The target is Salmolysin from Ruminococcus, possibly a single domain of it, with this sequence: MENADCGYRNEDEHIGRYINHLSKTLRYTTNAMMMKQGEIITGEQCRIIFYIAHRTAHGECVYQRDLEDDFGVKRSSVASILGNLEKSGYIARSVCEEDARIKRITLTEKGLRTSKQMYDNICRLEQYLSNGMTSHEREEFIRLMKLAIENLEKFKEE

The starting design is a 65-residue minibinder: SLTREQIRFIIEFLIDVISGQIEDLEEELERSDDDGSSDEERDQIRRVLAKKQETLAALKAALAQ

The site is almost entirely helical. It includes a target stretch from Arg27 to Met34, another from Gly43 to His58, the pair Asp70 and Phe71, and a stretch from Ser115 to Leu125. The binder lays its two helices against this surface. All structures and changes in binding described here come from a computational model, and none was observed in an experiment. Each candidate carries substitutions in the binder and is compared with the template, the best design up to that point.

What does F13H do in the first helix? The predicted effect is negative. The binder's Phe13 rests against target Thr30, Met33, Ile122 and Leu125, a largely nonpolar patch. Histidine is smaller and more polar, so it probably suits that patch less well, although the model cannot place this candidate reliably.

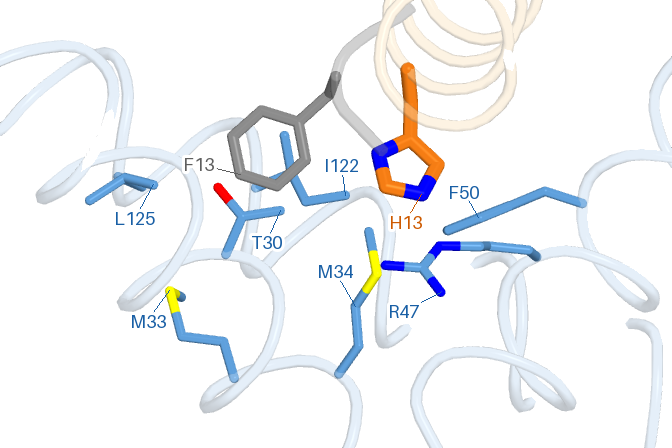
F13H near target Thr30, Met33, Ile122 and Leu125, with the old side chain gray, the new one orange and target residues blue. Throughout, dashed lines are the polar contacts of just the one model drawn; the text counts only contacts that most of the models share.

How do L2G and K51G fare together? The candidate underperforms in silico, and its position on the target is uncertain. The binder's Leu2, in the opening loop, covers target Ser115, Lys116 and Tyr119, while its Lys51 only grazes target Glu44. Glycine removes both side chains and may loosen the second helix, so either substitution could be responsible.

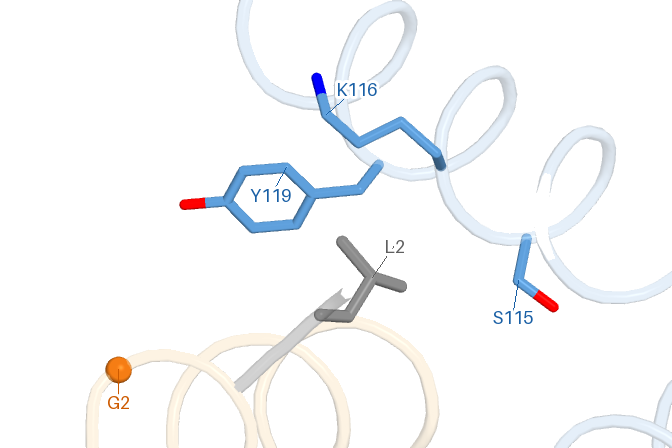
L2G, overlaid on the earlier design's pose, near target Ser115, Lys116 and Tyr119.

And L2D combined with V17L? Their predicted effect is negative, with no dependable pose. Aspartate puts a charge where the binder's leucine meets target Tyr119, and Leu17 adds bulk where valine touches target Thr30. Both replacements of Leu2 remove nonpolar surface, but neither is tested alone.

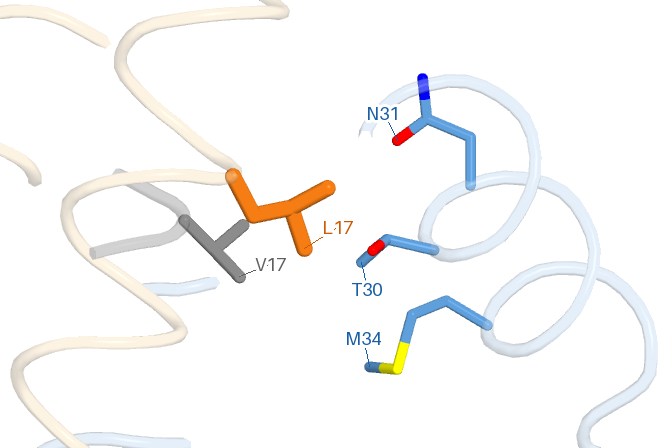
V17L near target Thr30, Asn31 and Met34.

What happens with I10W and Q21A? This pair underperforms in silico. In the first helix, the binder's Ile10 sits among target Phe50, Tyr119 and Ile122, and its Gln21 hydrogen-bonds to target Asn31. Tryptophan may be too large for its space, and alanine cannot make that bond, but the pose is too uncertain to confirm either explanation.

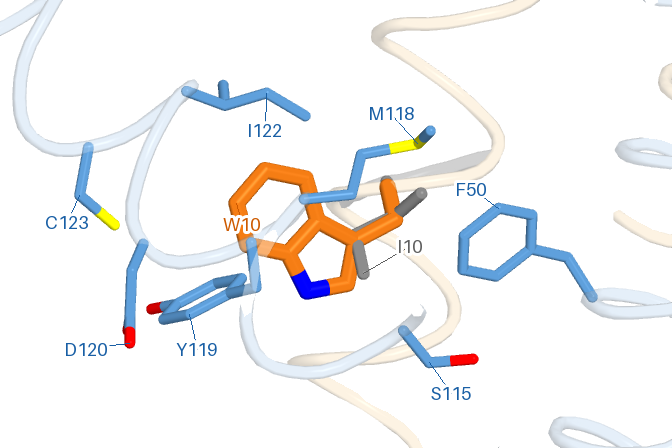
I10W, overlaid on the earlier design's pose, among target Phe50, Tyr119 and Ile122.

What about E23R with Q65H? The predicted effect is negative, and the model finds no convincing arrangement. The binder's Glu23 forms a salt bridge with target Arg27, so arginine could turn attraction into repulsion. Its terminal Gln65 only brushes target His54, Arg55 and Asp70, and histidine's contribution there is unknown.

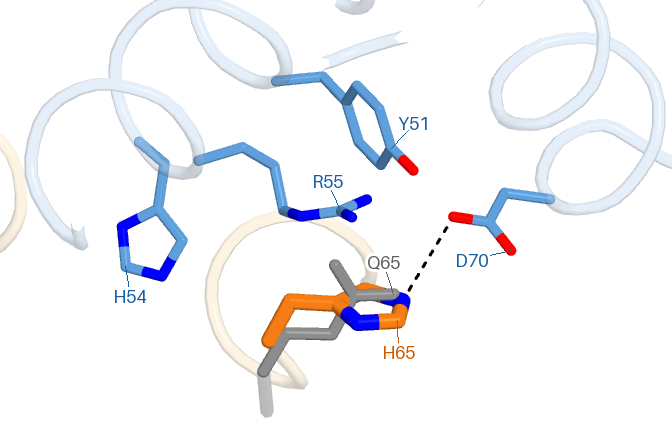
Q65H near target Tyr51, His54, Arg55 and Asp70.

Where do Q21N and T55W lead? They give a candidate that underperforms in silico and lacks a trustworthy pose. Asparagine is shorter than the binder's Gln21 and may fall short of target Asn31. On the second helix, tryptophan could crowd target Arg47, against which the small Thr55 rests.

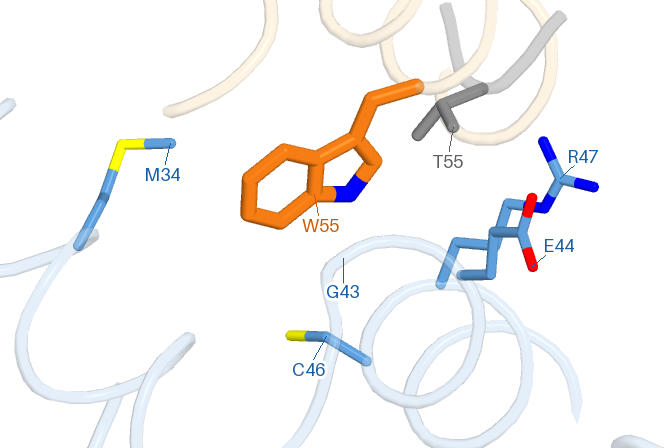
T55W near target Gly43, Glu44, Cys46 and Arg47.

How does I7M compare with the template? Its predicted effect is negative. The binder's Ile7, on the first helix, leans on target Ala53 and His54. Methionine is also nonpolar but is unbranched and more flexible, so shape may matter here. With the new pose in doubt, that remains an inference.

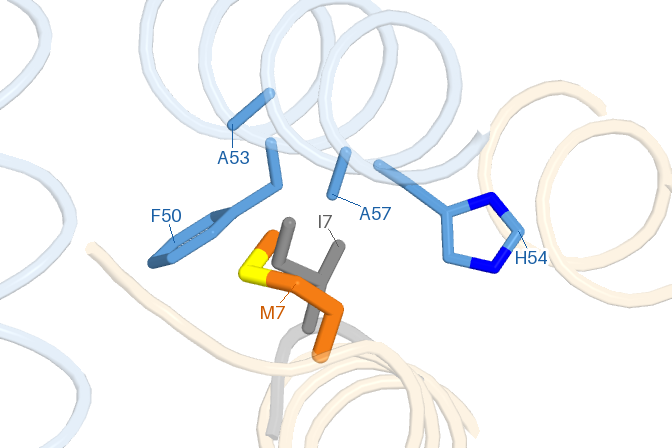
I7M near target Phe50, Ala53, His54 and Ala57.

What follows from R4V and F9M? The candidate outperforms in silico and becomes the template. The binder's Val4 keeps arginine's packing against target Ala57 and His58 but gives up its hydrogen bond to the Ala57 backbone. Met9 stays on target Tyr119, without phenylalanine's contact with Ile122. These contacts do not explain the gain, and neither substitution can be credited separately.

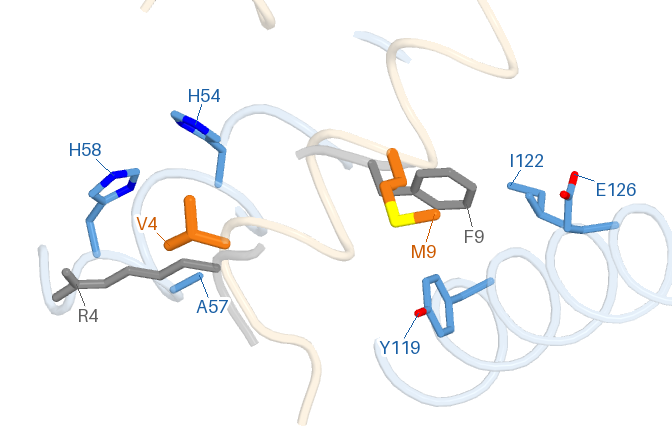
R4V and F9M near target Ala57, His58, Tyr119 and Ile122.

How does this template respond to Q6E and V17I? The predicted effect is negative, and the pose becomes unreliable. The binder's Gln6 lies against target Tyr119, while its Val17 now only skims target Thr30, Asn31 and Met34. The pair adds charge at one position and bulk at the other, and their effects cannot be separated here.

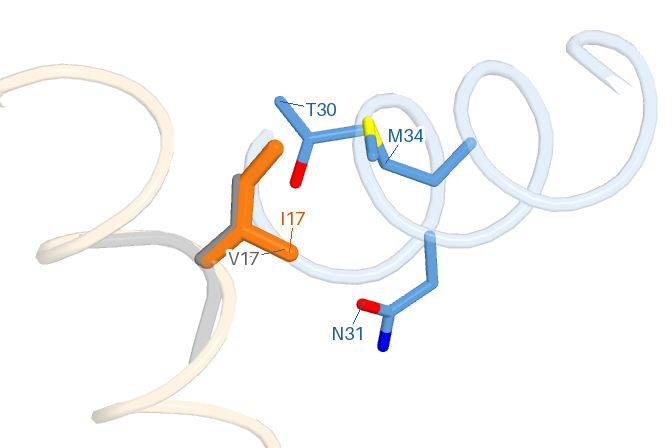
V17I, overlaid on the earlier design's pose, near target Thr30, Asn31 and Met34.

What does A62I do near the end of the second helix? It outperforms in silico by a wide margin and is carried forward. The binder's Ala62 has no stable contact in the template, whereas isoleucine reaches the rings of target Phe50, Tyr51 and His54. The larger nonpolar side chain probably fills space that alanine leaves open. Elsewhere, binder Leu59 settles against target Cys46 and Arg47, and binder Val17 against Met34, while the Leu2 contact with target Tyr119 and the Gln21 bond to target Asn31 disappear.

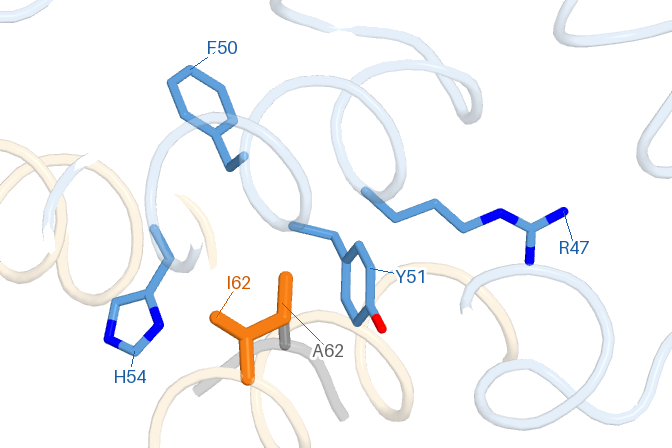
A62I near target Arg47, Phe50, Tyr51 and His54.

What comes of I10V together with T55D? Predicted binding is essentially unchanged, so the template stays. The binder's Val10 retains isoleucine's partners, target Phe50, Tyr119 and Ile122. Its position 55 trades contact with target Glu44 for a salt bridge to Arg47. Binder Ile11 and Leu14 lose touch with target Phe50, which may offset the new bridge, though Gln21 regains its hydrogen bond.

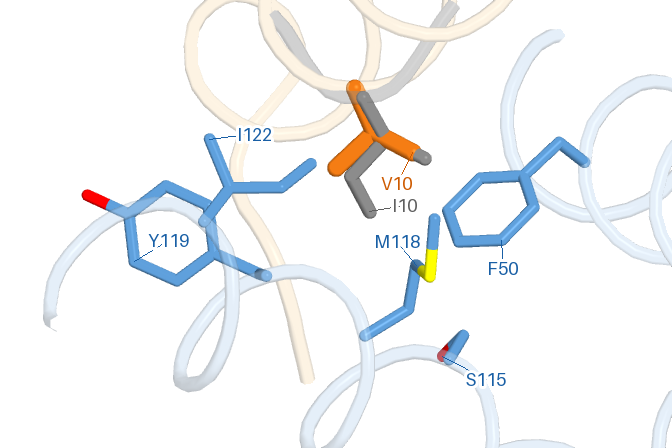
I10V near target Phe50, Met118, Tyr119 and Ile122.

And Q6E by itself? The predicted effect is neutral, and it is not kept. The binder's glutamate lies against target Tyr119 just as glutamine does. This casts some suspicion on V17I in the earlier pairing, although the template has changed since then.

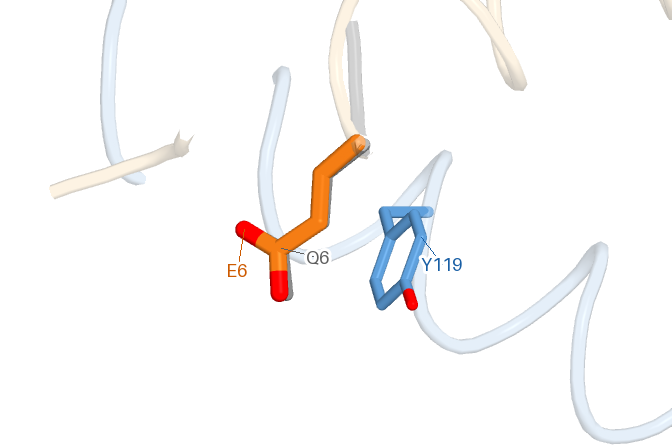
Q6E beside target Tyr119.

What is the result of V17H with A61I? The predicted effect is positive, and both enter the template. The binder's His17 keeps valine's contacts with target Thr30 and Met34 and extends to Asn31, a mixed surface that may suit a polar ring. On the second helix, Ile61 meets target Phe71, where alanine has no lasting partner. Binder Gln65 also gains a hydrogen bond to target Asp70, while binder Leu14 leaves Met34. Either substitution, or both, could supply the gain.

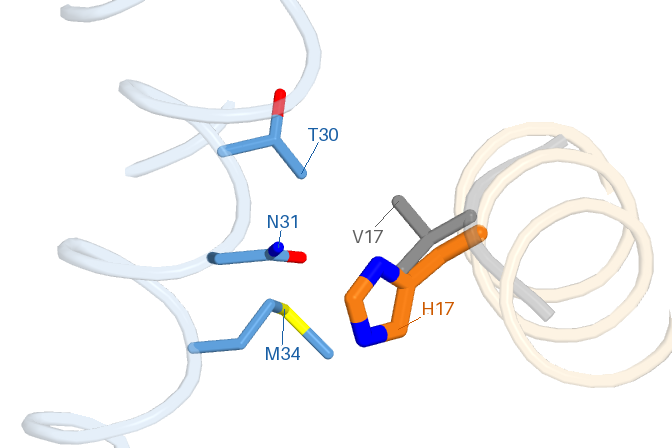
V17H near target Thr30, Asn31 and Met34.

How does T55D fare when paired with I11V? This candidate underperforms in silico. The binder's Asp55 again bridges to target Arg47 and now touches Gly43, but the shorter Val11 hardly reaches target Phe50, on which isoleucine rests. Binder Phe13, His17 and Leu59 each lose some packing too. Since T55D appears earlier in a neutral pair, I11V is the likelier cause, though it is not isolated.

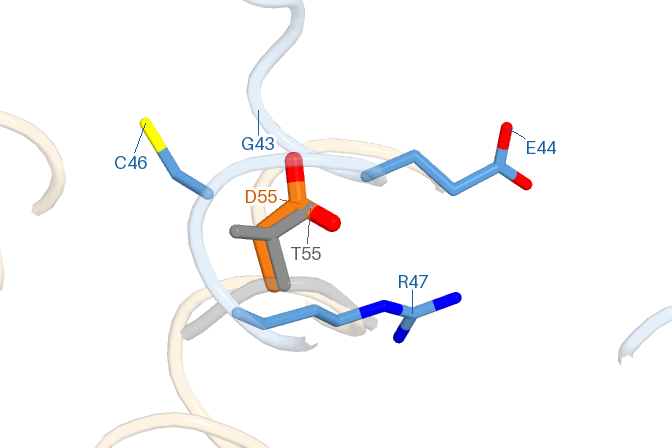
T55D near target Gly43, Glu44, Cys46 and Arg47.

What does I10V do alone? It performs about as well as the template in silico and is set aside. The binder's Val10 holds on to target Phe50, Tyr119 and Ile122 and also touches Met118. A slightly smaller branched side chain evidently fits this nonpolar space too.

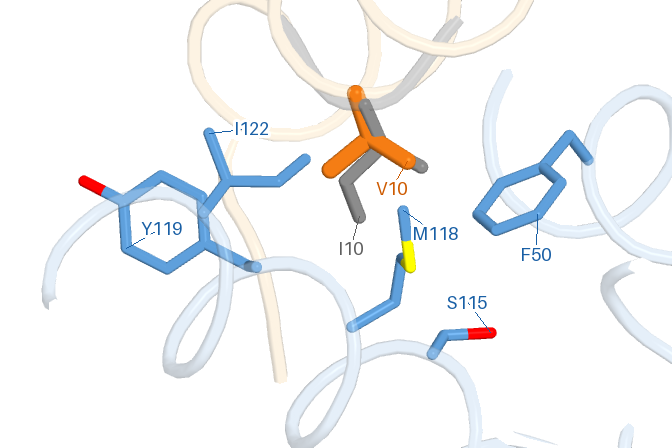
I10V among target Phe50, Met118, Tyr119 and Ile122.

What happens when R8D reverses a charge on the first helix? The predicted effect is negligible, and the template keeps arginine. Either binder side chain hydrogen-bonds to target His54, plausibly because histidine can both donate and accept such bonds. Elsewhere, binder Ile62 gains packing, while binder Leu2 and Ile61 lose some.

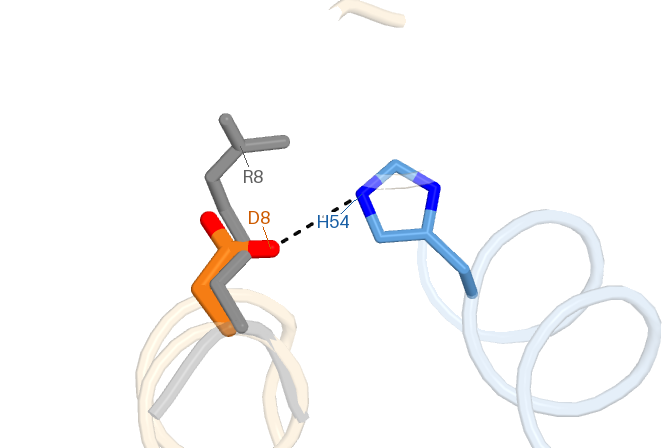
R8D beside target His54.

What about Q53K on the second helix? It makes no appreciable difference in silico and is not adopted. Neither glutamine nor lysine at this binder position makes a persistent contact with the target, which probably explains the indifference.

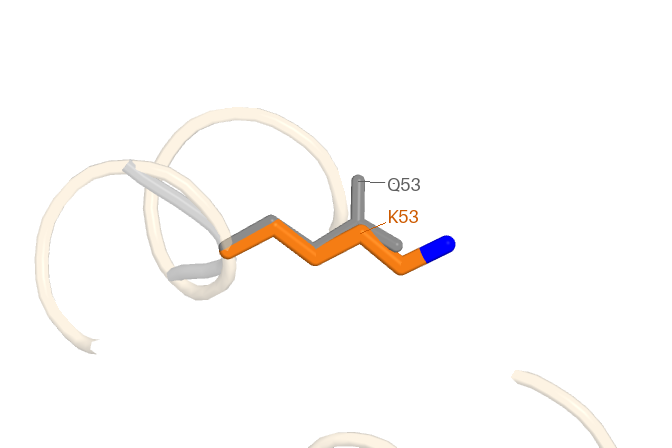
Q53K, with no target residue close enough to be drawn.

How does M9W fare? Predicted binding stays level, so methionine remains. In this template the binder's Met9 touches target Tyr119 and Ile122, and tryptophan spreads further, to Cys123 and Glu126. There seems to be room for a large ring, but a wider contact does not necessarily improve the prediction.

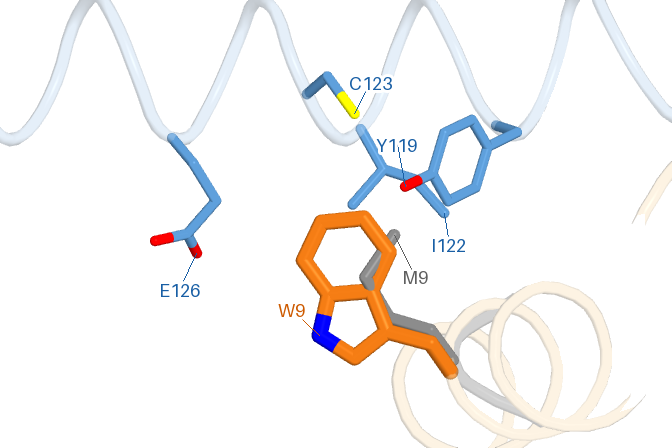
M9W near target Tyr119, Ile122, Cys123 and Glu126.

What is the effect of I62Q? It underperforms in silico and is dropped. The binder's Ile62 nestles against target Tyr51, His54 and Phe71. Glutamine keeps only Tyr51 of these and adds a hydrogen bond to the backbone of target Phe50. Binder Arg8 also loses its bond to target His54, and binder Ala58 and Leu59 lose packing. Taken with the alanine result, this suggests that the position needs nonpolar bulk, for which a hydrogen bond is a poor exchange.

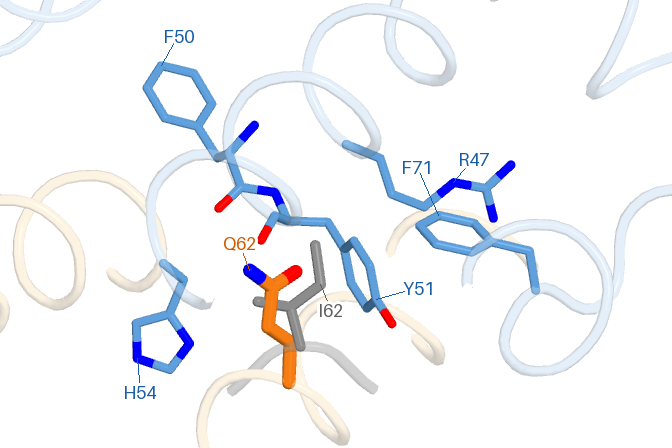
I62Q near target Phe50, Tyr51, His54 and Phe71.

The best design overall carries R4V, F9M, V17H, A61I and A62I. It far outperforms the starting design in silico, and its interface is modelled with confidence: SLTVEQIRMIIEFLIDHISGQIEDLEEELERSDDDGSSDEERDQIRRVLAKKQETLAALKIILAQ

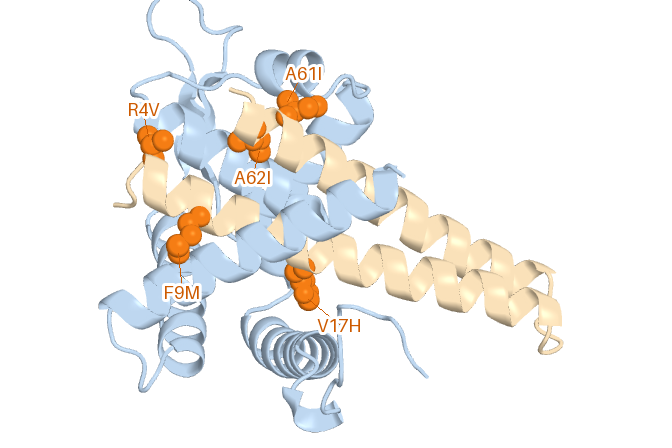
The final complex, with the target pale blue, the binder pale orange and the side chains that differ from the start as orange spheres.

Against this target, the predictions most clearly favor a sizeable nonpolar side chain, such as isoleucine, at binder position 62, facing target Tyr51, His54 and Phe71. On the first helix they favor isoleucine at 7, against target Ala53 and His54, and phenylalanine at 13, against target Met33, Ile122 and Leu125. Position 10 takes isoleucine or valine beside target Phe50 and Tyr119. Val4 with Met9, and His17 with Ile61, are favored as pairs. Leu2, Ile11, Leu14 and Leu59 add further nonpolar contact, and Asp24 pairs with target Arg27, though none of these is tested alone. Binder positions 6, 8, 9 and 53 tolerate the alternatives tried.

The predictions argue against alanine or glutamine at binder position 62, histidine at 13 and methionine at 7. More tentatively, because the evidence comes from pairs, they discourage tryptophan at 10 or 55, removing Leu2, shortening Ile11 and placing a positive charge opposite target Arg27. Overall, they favor well-fitted nonpolar packing over added salt bridges, hydrogen bonds or sheer size.